# Side-chain swaps in an antibody Fv modelled against a UPF0033 domain-containing protein

The target was a UPF0033 domain-containing protein from Sutterellaceae.

Target sequence, possibly a single domain of the protein: MSETEARLHADQEISVDGKCPEPVLKSARALRGMQSGDILKVICLDPVSVHDLKAFSDQTGNALLAQETEEAAGAVHYIHWLRKR

Starting Fv, with each chain numbered sequentially: VH: QVQLVQSGAEVKKPGSSVKVSCKASGGTFSRYPFSWVRQAPGQGLEWMGGITPKFGTTNYAQKFQGRVTITADESTSTAYMELSSLRSEDTAVYYCARGPALPRRIINPILGYFDIWGQGTTVTVSS VL: QSALTQPASVSASPGQSITISCTGTSSDIGGNNFVSWYQQHPGKAPKLLIFDVSKRPSGVSHRFSGSKSGNTASLTISGLQAEDEADYYCSSNVDINRDVFGTGTKVTVL

Here is the predicted structure of the unmutated complex.
Amino acid sequence: MSETEARLHADQEISVDGKCPEPVLKSARALRGMQSGDILKVICLDPVSVHDLKAFSDQTGNALLAQETEEAAGAVHYIHWLRKR
Amino acid sequence: QVQLVQSGAEVKKPGSSVKVSCKASGGTFSRYPFSWVRQAPGQGLEWMGGITPKFGTTNYAQKFQGRVTITADESTSTAYMELSSLRSEDTAVYYCARGPALPRRIINPILGYFDIWGQGTTVTVSS
Amino acid sequence: QSALTQPASVSASPGQSITISCTGTSSDIGGNNFVSWYQQHPGKAPKLLIFDVSKRPSGVSHRFSGSKSGNTASLTISGLQAEDEADYYCSSNVDINRDVFGTGTKVTVL
Repeated sequence: MSETEARLHADQEISVDGKCPEPVLKSARALRGMQSGDILKVICLDPVSVHDLKAFSDQTGNALLAQETEEAAGAVHYIHWLRKR
Repeated sequence: QVQLVQSGAEVKKPGSSVKVSCKASGGTFSRYPFSWVRQAPGQGLEWMGGITPKFGTTNYAQKFQGRVTITADESTSTAYMELSSLRSEDTAVYYCARGPALPRRIINPILGYFDIWGQGTTVTVSS
Repeated sequence: QSALTQPASVSASPGQSITISCTGTSSDIGGNNFVSWYQQHPGKAPKLLIFDVSKRPSGVSHRFSGSKSGNTASLTISGLQAEDEADYYCSSNVDINRDVFGTGTKVTVL
């Protein structure tokens, strides 16, 4: 369990295998179904998601709490933690 | 023992820039996020921005976006804050502060708290 | 960026307990457990007292405790001593772009 997972508990988790703009689109869709203050964990394969989800957070006001990488099954995963506005 | 040692006091004219240094001793510099926090005379603490040295990732408070630049030099274990277009209201004590250790894989951390603080650098802006 | 609201001053006699409030919104206090408290003596840098709402770093007296209820975080100083006379600031790390400090509270020991 990462230090981030020890301090944050996701209320919803999604995995996004697609490239830009799919990480933003699927994150926005998941957040629409969540209550204010809920935390979404987004696991992406696309490294562009680091920039795009930071921009998404800035533009929408859904807080970006952390971004990290993880190696699993021979691939790098980009993990984003968002809190619903 | 970890210490953050800042550069000395500065007196500046309006319109100029100031660059404050913050040298970390002890510990592994790149594993920690560093922030800059200022305090105007008789006023409270104000976060300006921070850096994760390993990735060079910077984040700035909206108030300072466009005027502040935070950098780090891993070879000297030194973080820097440069504030441009100085005004009299920028007169303050500027602190560097260190957050909790980062796992190796963190790109943008939850900052959380500041457990080690520099001694502060007084910047006075007057004509 | 709005500062967290603290009382401007609090005073009490030695041995008494005081509580300092830190009030924000659901986005900076209510839904957030990254709340910290700092002590600052005149002319000195701040010192961390409490992190993650209620955790105390090694070397900080057990007389300091933290809690949170709704949109308000609280610092309690029990057994007030002369050296506790200082300014106290709360903070909340709202997201990667924002660390928000409280307005500050001057504690006076009578």

All structures and binding outcomes described here were predicted by computation, and none was measured.

## 1. Candidate H:R105K/I110G

The paired swaps H:R105K/I110G, both in CDR-H3, were predicted to be tolerated, with computed binding about level with that of the starting design. In that design, H:Arg105 formed backbone hydrogen bonds with Thr69 and lay against Thr69 and Glu70, while H:Ile110 packed against Leu8 and Ala66 (H: marks the heavy chain, L: the light chain, and unprefixed residues belong to the target).

Lysine kept the positive charge at the first position, whereas glycine removed the side chain at the second. The candidate could not be placed reliably on the target, so the fate of these contacts was unknown. The starting design remained the current lead.

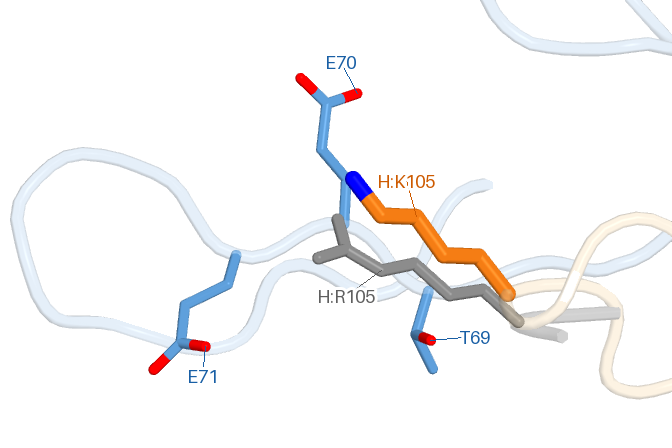
The H:R105K swap beside Thr69, Glu70 and Glu71, with the old side chain in gray, the new one in orange and target residues in blue. These views use one predicted model apiece and draw its polar contacts as dashes; only those that persist from model to model count as bonds in the text.

## 2. Candidate H:L102S/R105Q

Computed binding went up with H:L102S/R105Q, again in CDR-H3. H:Leu102 had made no consistent contact with the target, and the smaller, polar H:Ser102 brushed Glu3, Thr4 and Glu68. H:Gln105 retained the backbone pairing and packing with Thr69, but gave up the arginine's additional hydrogen bond to that residue and its contact with Glu70.

A positive charge at H:105 therefore seemed dispensable, and serine may have suited the polar surroundings of H:102 better than leucine. Neither swap could be credited separately. Both were carried forward in the new lead.

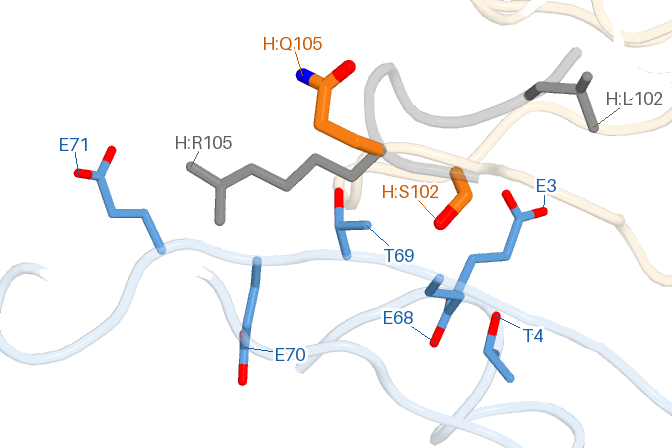
The H:L102S/R105Q swaps with Glu3, Thr4 and the target segment from Glu68 to Glu71.

## 3. Candidate H:I107M

Exchanging one hydrophobic CDR-H3 residue for another in H:I107M left computed binding essentially unchanged. H:Ile107 paired its backbone with Gln67 on a target strand and packed against Gln67, Glu68, Thr69 and the helical residue Val50. Methionine preserved all of this except the packing on Glu68, and a backbone hydrogen bond appeared between H:Ile110 and Leu65.

The site appeared to accept either a branched or a flexible nonpolar side chain. The current lead kept its isoleucine.

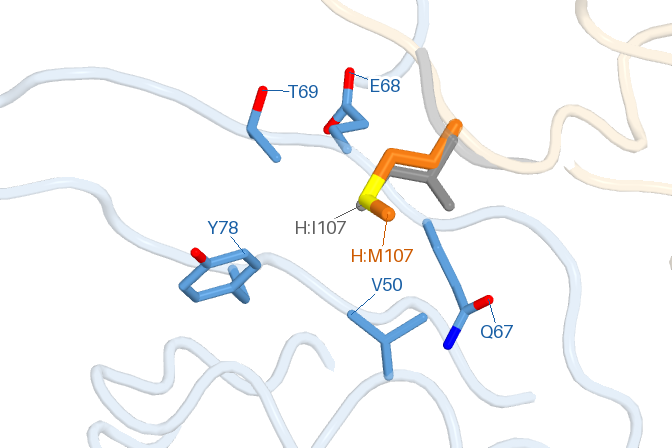
The H:I107M swap among Val50, Gln67, Glu68, Thr69 and Tyr78.

## 4. Candidate L:S27G

In CDR-L1, L:S27G was predicted to be neutral. L:Ser27 only grazed Arg83 in the current lead, and glycine had no persistent contact at all. Elsewhere, H:Ile110 gained packing against Thr4. The serine side chain probably contributed little from its place at the rim of the interface, and the swap was not retained.

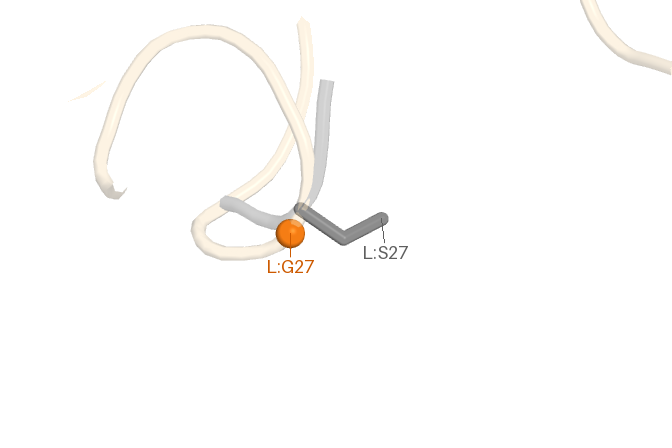
The L:S27G swap, with no target residue near enough to be drawn.

## 5. Candidate L:D95F/I96F

Introducing adjacent phenylalanines into CDR-L3 through L:D95F/I96F was predicted to be damaging. L:Asp95 had only skimmed Ala63 and Leu64. L:Ile96 was more closely engaged, packing against Lys54, Leu64 and Leu65 and forming a backbone hydrogen bond with Leu64.

No dependable model of the new complex emerged. An aromatic ring may have been too bulky for the space that isoleucine occupied between the target's helix and strand, but either swap could have caused the decline. Both were discarded.

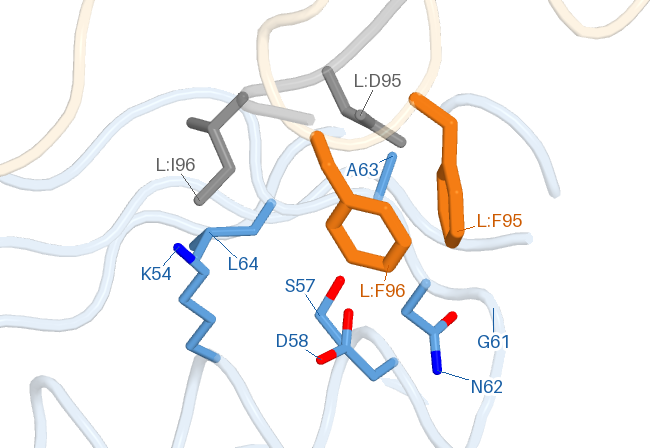
The L:D95F/I96F swaps near Lys54, Ser57, Asp58 and the target segment from Gly61 to Leu64.

## 6. Candidate H:R104V

With H:R104V in CDR-H3, computed binding went down. H:Arg104 formed salt bridges with Glu5, Glu68 and Glu70 and packed against Glu68 and Ile79, although it also lay near the like charge of Lys41. Its long, cationic side chain thus joined acidic groups from the target's N-terminal helix and from the strand bound by CDR-H3.

Valine offered neither the reach nor the charge for this role, which was the likely reason for the loss, although its own binding geometry remained uncertain. Arginine stayed in the current lead.

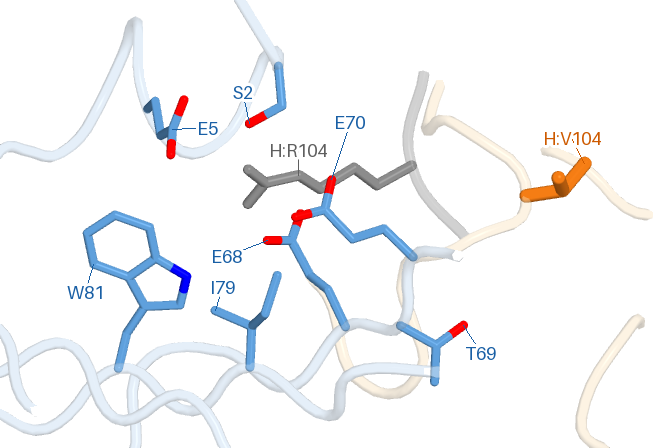
The H:R104V variant overlaid on the earlier design's pose, with target residues including Glu5, Glu68, Glu70 and Ile79.

## 7. Candidate L:N97H

The CDR-L3 swap L:N97H was predicted to be tolerated, bringing no clear gain or loss. L:Asn97 hydrogen-bonded to Asp58 on a target helix. Histidine, which can also donate a hydrogen bond, maintained that interaction and added packing against Lys54, while H:Pro103 lost its packing against Glu3. Either polar side chain seemed adequate beside Asp58, and the current lead was unchanged.

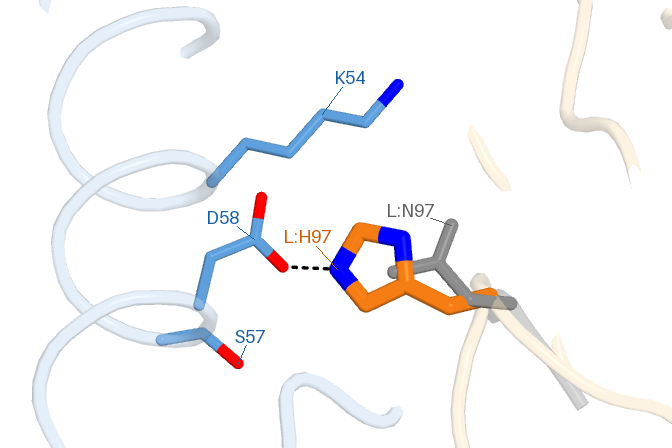
The L:N97H swap next to Lys54, Ser57 and Asp58.

## 8. Candidate H:R104E

Reversing the charge in CDR-H3 with H:R104E was predicted to be severely damaging. The candidate yielded no trustworthy pose, but in the arginine's place a glutamate would have faced the former salt-bridge partners Glu5, Glu68 and Glu70.

The drop was larger than with valine, consistent with repulsion being added to the loss of attraction. Together, the two results suggested that the acidic cluster mattered more at this position than the nearby Lys41. H:Arg104 was again kept.

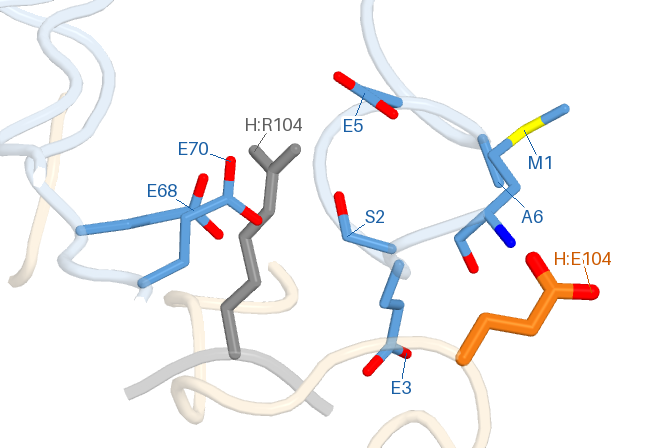
The H:R104E variant overlaid on the earlier design's pose, with target residues including Glu3, Glu5, Glu68 and Glu70.

## 9. Candidate L:D95K

A charge reversal in CDR-L3, L:D95K, made no appreciable difference to computed binding. Like the aspartate, lysine made only glancing contact with Ala63 and Leu64, and elsewhere H:Ala101 gained a backbone hydrogen bond to Glu3.

Charge probably mattered little here because neither residue had an ionic partner on the target. This tolerance hinted that L:I96F had been the more disruptive swap in candidate 5, though it did not show that phenylalanine was harmless at L:95. The lysine was not adopted.

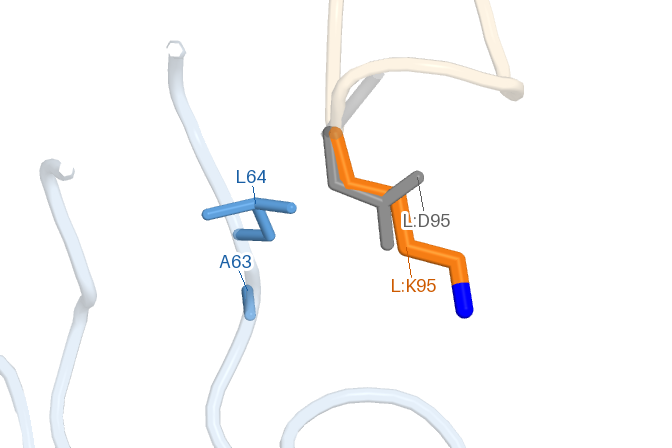
The L:D95K swap alongside Ala63 and Leu64.

## 10. Candidate L:V94T

Computed binding held roughly steady after L:V94T, also in CDR-L3. L:Val94 hydrogen-bonded through its backbone to Arg83. Threonine, similar in shape but bearing a hydroxyl, only lightly touched Ala63, Leu65 and Arg83, and L:Ile96 ceased to pack against Leu65. These lost contacts apparently carried little weight, but the hydroxyl offered no evident benefit, and valine remained in the current lead.

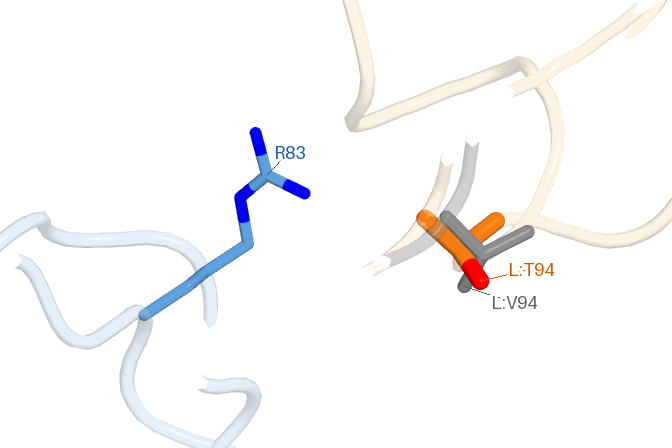
The L:V94T swap close to Arg83.

## 11. Candidate H:A101T

H:A101T, in CDR-H3, was predicted to be advantageous. H:Ala101 had made marginal contact with Glu3, whereas threonine had no lasting contact with the target, and the packing of H:Pro103 against Glu3 also disappeared.

The contacts did not explain the improvement. A β-branched side chain might have influenced the conformation of the loop, but this was conjecture. The candidate became the current lead.

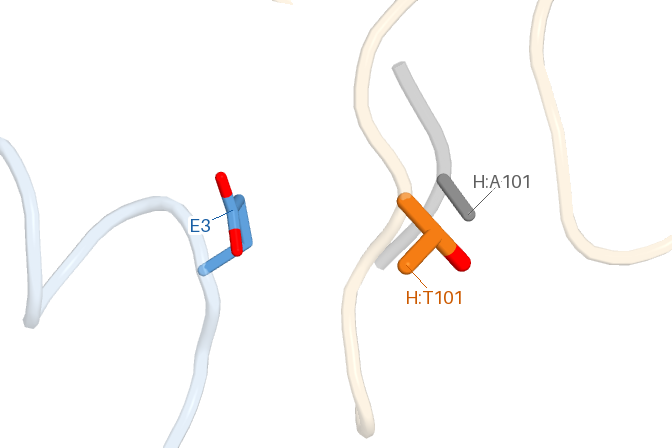
The H:A101T swap in the vicinity of Glu3.

## 12. Candidate H:F55Q/T101A

When H:F55Q/T101A combined a CDR-H2 swap with a return to alanine in CDR-H3, computed binding went down. H:Phe55 had packed against Thr69, and glutamine did not sustain that contact. The restored H:Ala101 again grazed Glu3. In addition, H:Asn108 lost its packing against Gln67, while H:Arg104 gained a hydrogen bond to Ser2.

Removing the aromatic ring may have been costly, but the candidate also undid the preceding gain, so the decline could not be assigned to H:F55Q. The current lead retained H:Phe55 and H:Thr101.

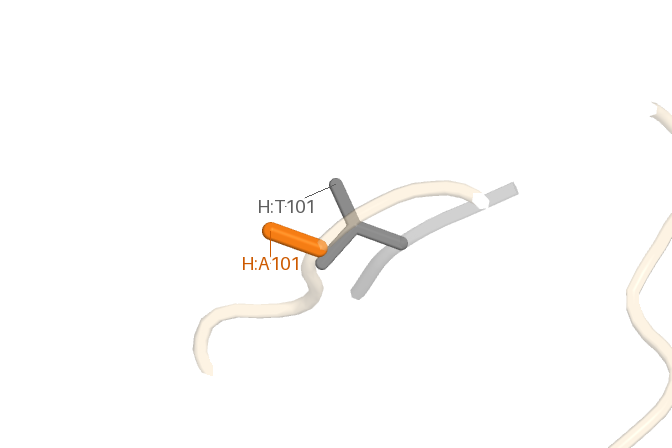
The H:T101A swap, with no target residue within drawing range.

## 13. Candidate H:P103D

The CDR-H3 swap H:P103D sent computed binding up. In the current lead, proline made only slight contact with Ser2, near the target's N-terminus. Aspartate packed against this residue, and the neighbouring H:Arg104 formed a hydrogen bond to it.

Removing the proline ring may have let the loop settle closer to the terminus. Aspartate formed no salt bridge with the target, so the benefit could not be traced to its charge. The swap was carried forward.

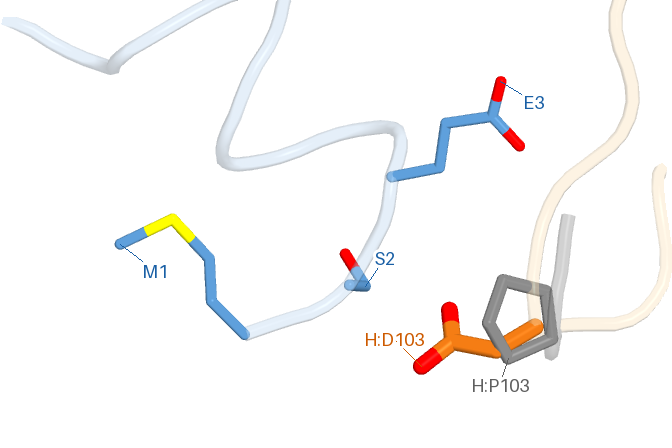
The H:P103D swap beside Met1, Ser2 and Glu3.

## 14. Candidate H:I110L

Computed binding went up sharply with H:I110L in CDR-H3. In the current lead, H:Ile110 packed only against Ala66. Leucine instead lay against Thr4, Arg7 and Leu8, along and just beyond the N-terminal helix, and its backbone hydrogen-bonded to Arg7. L:Asp52 in CDR-L2 also gained packing against Arg7.

Because the two residues are isomers, shape was a likelier explanation than hydrophobicity alone. Leucine branches one carbon further from the backbone, which may have allowed a better fit against the helix. A poorer fit for isoleucine would also agree with its tolerated removal in candidate 1. This candidate became the current lead.

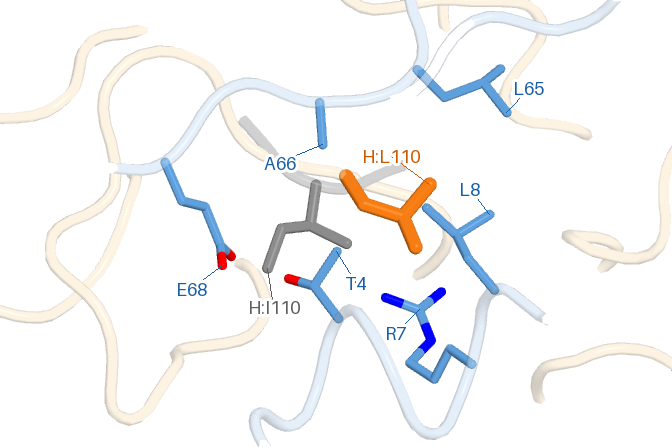
The H:I110L swap surrounded by Thr4, Arg7, Leu8, Leu65, Ala66 and Glu68.

## 15. Candidate H:L110S

At the same position, H:L110S was predicted to be damaging. The small, polar serine lost the packing against Thr4, Arg7 and Leu8 and the backbone hydrogen bond to Arg7, making only faint contact with Leu65 and Ala66. A new hydrogen bond between H:Ser102 and Thr4 was apparently insufficient compensation. The result supported the inference that leucine's nonpolar fit underlay its advantage, and leucine was kept.

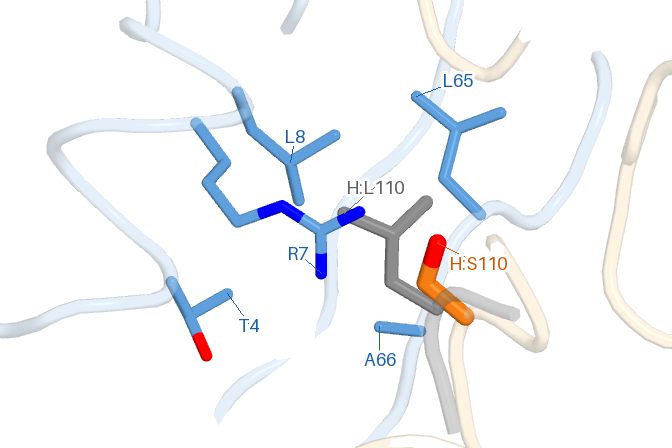
The H:L110S swap with Thr4, Arg7, Leu8, Leu65 and Ala66.

## The resulting design

The best design overall was candidate 14, which carried H:A101T/L102S/P103D/R105Q/I110L, all within CDR-H3. Its computed binding was far above that of the starting design, and its interface was modelled with confidence.

Final sequence: VH: QVQLVQSGAEVKKPGSSVKVSCKASGGTFSRYPFSWVRQAPGQGLEWMGGITPKFGTTNYAQKFQGRVTITADESTSTAYMELSSLRSEDTAVYYCARGPTSDRQIINPLLGYFDIWGQGTTVTVSS VL: QSALTQPASVSASPGQSITISCTGTSSDIGGNNFVSWYQQHPGKAPKLLIFDVSKRPSGVSHRFSGSKSGNTASLTISGLQAEDEADYYCSSNVDINRDVFGTGTKVTVL

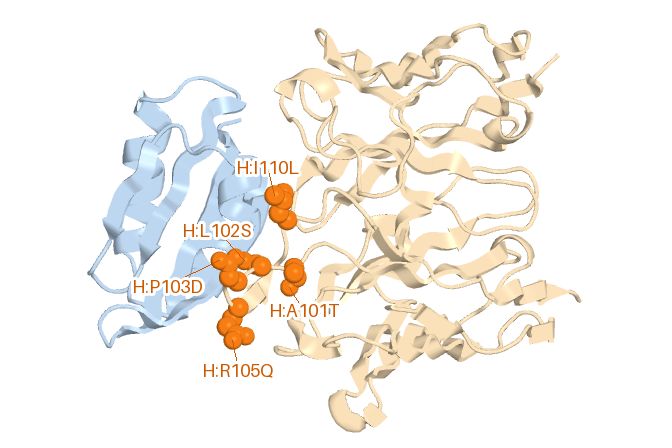
The whole final complex, with the target in pale blue, the binder in pale orange and side chains that differ from the start as orange spheres.

## What the predictions favored

The modelled interface centred on CDR-H3, which ran along the target strand from Gln67 to Thr69, making backbone hydrogen bonds through H:Gln105, H:Ile107 and H:Asn108. The clearest side-chain preferences were for a long, positively charged arginine at H:104, facing Glu5, Glu68 and Glu70, and for leucine at H:110, against Thr4, Arg7 and Leu8. Arg7 was further engaged by H:Leu111, H:Tyr113, L:Phe34 and a salt bridge from L:Asp52, although these positions were never varied.

The predictions also favored threonine over alanine at H:101, aspartate over proline at H:103, and the pairing of H:Ser102, which finally hydrogen-bonded to Glu68, with H:Gln105. Either isoleucine or methionine served at H:107. H:Phe55 on Thr69 and L:Ile96 on Lys54, Leu64 and Leu65 appeared worth preserving, though neither was tested alone. The single swaps at L:27, L:94, L:95 and L:97 made little difference.

The changes to avoid, on these predictions, were a short nonpolar residue or, above all, an acidic one at H:104, a small polar residue in place of H:Leu110, and paired aromatic rings at L:95 and L:96.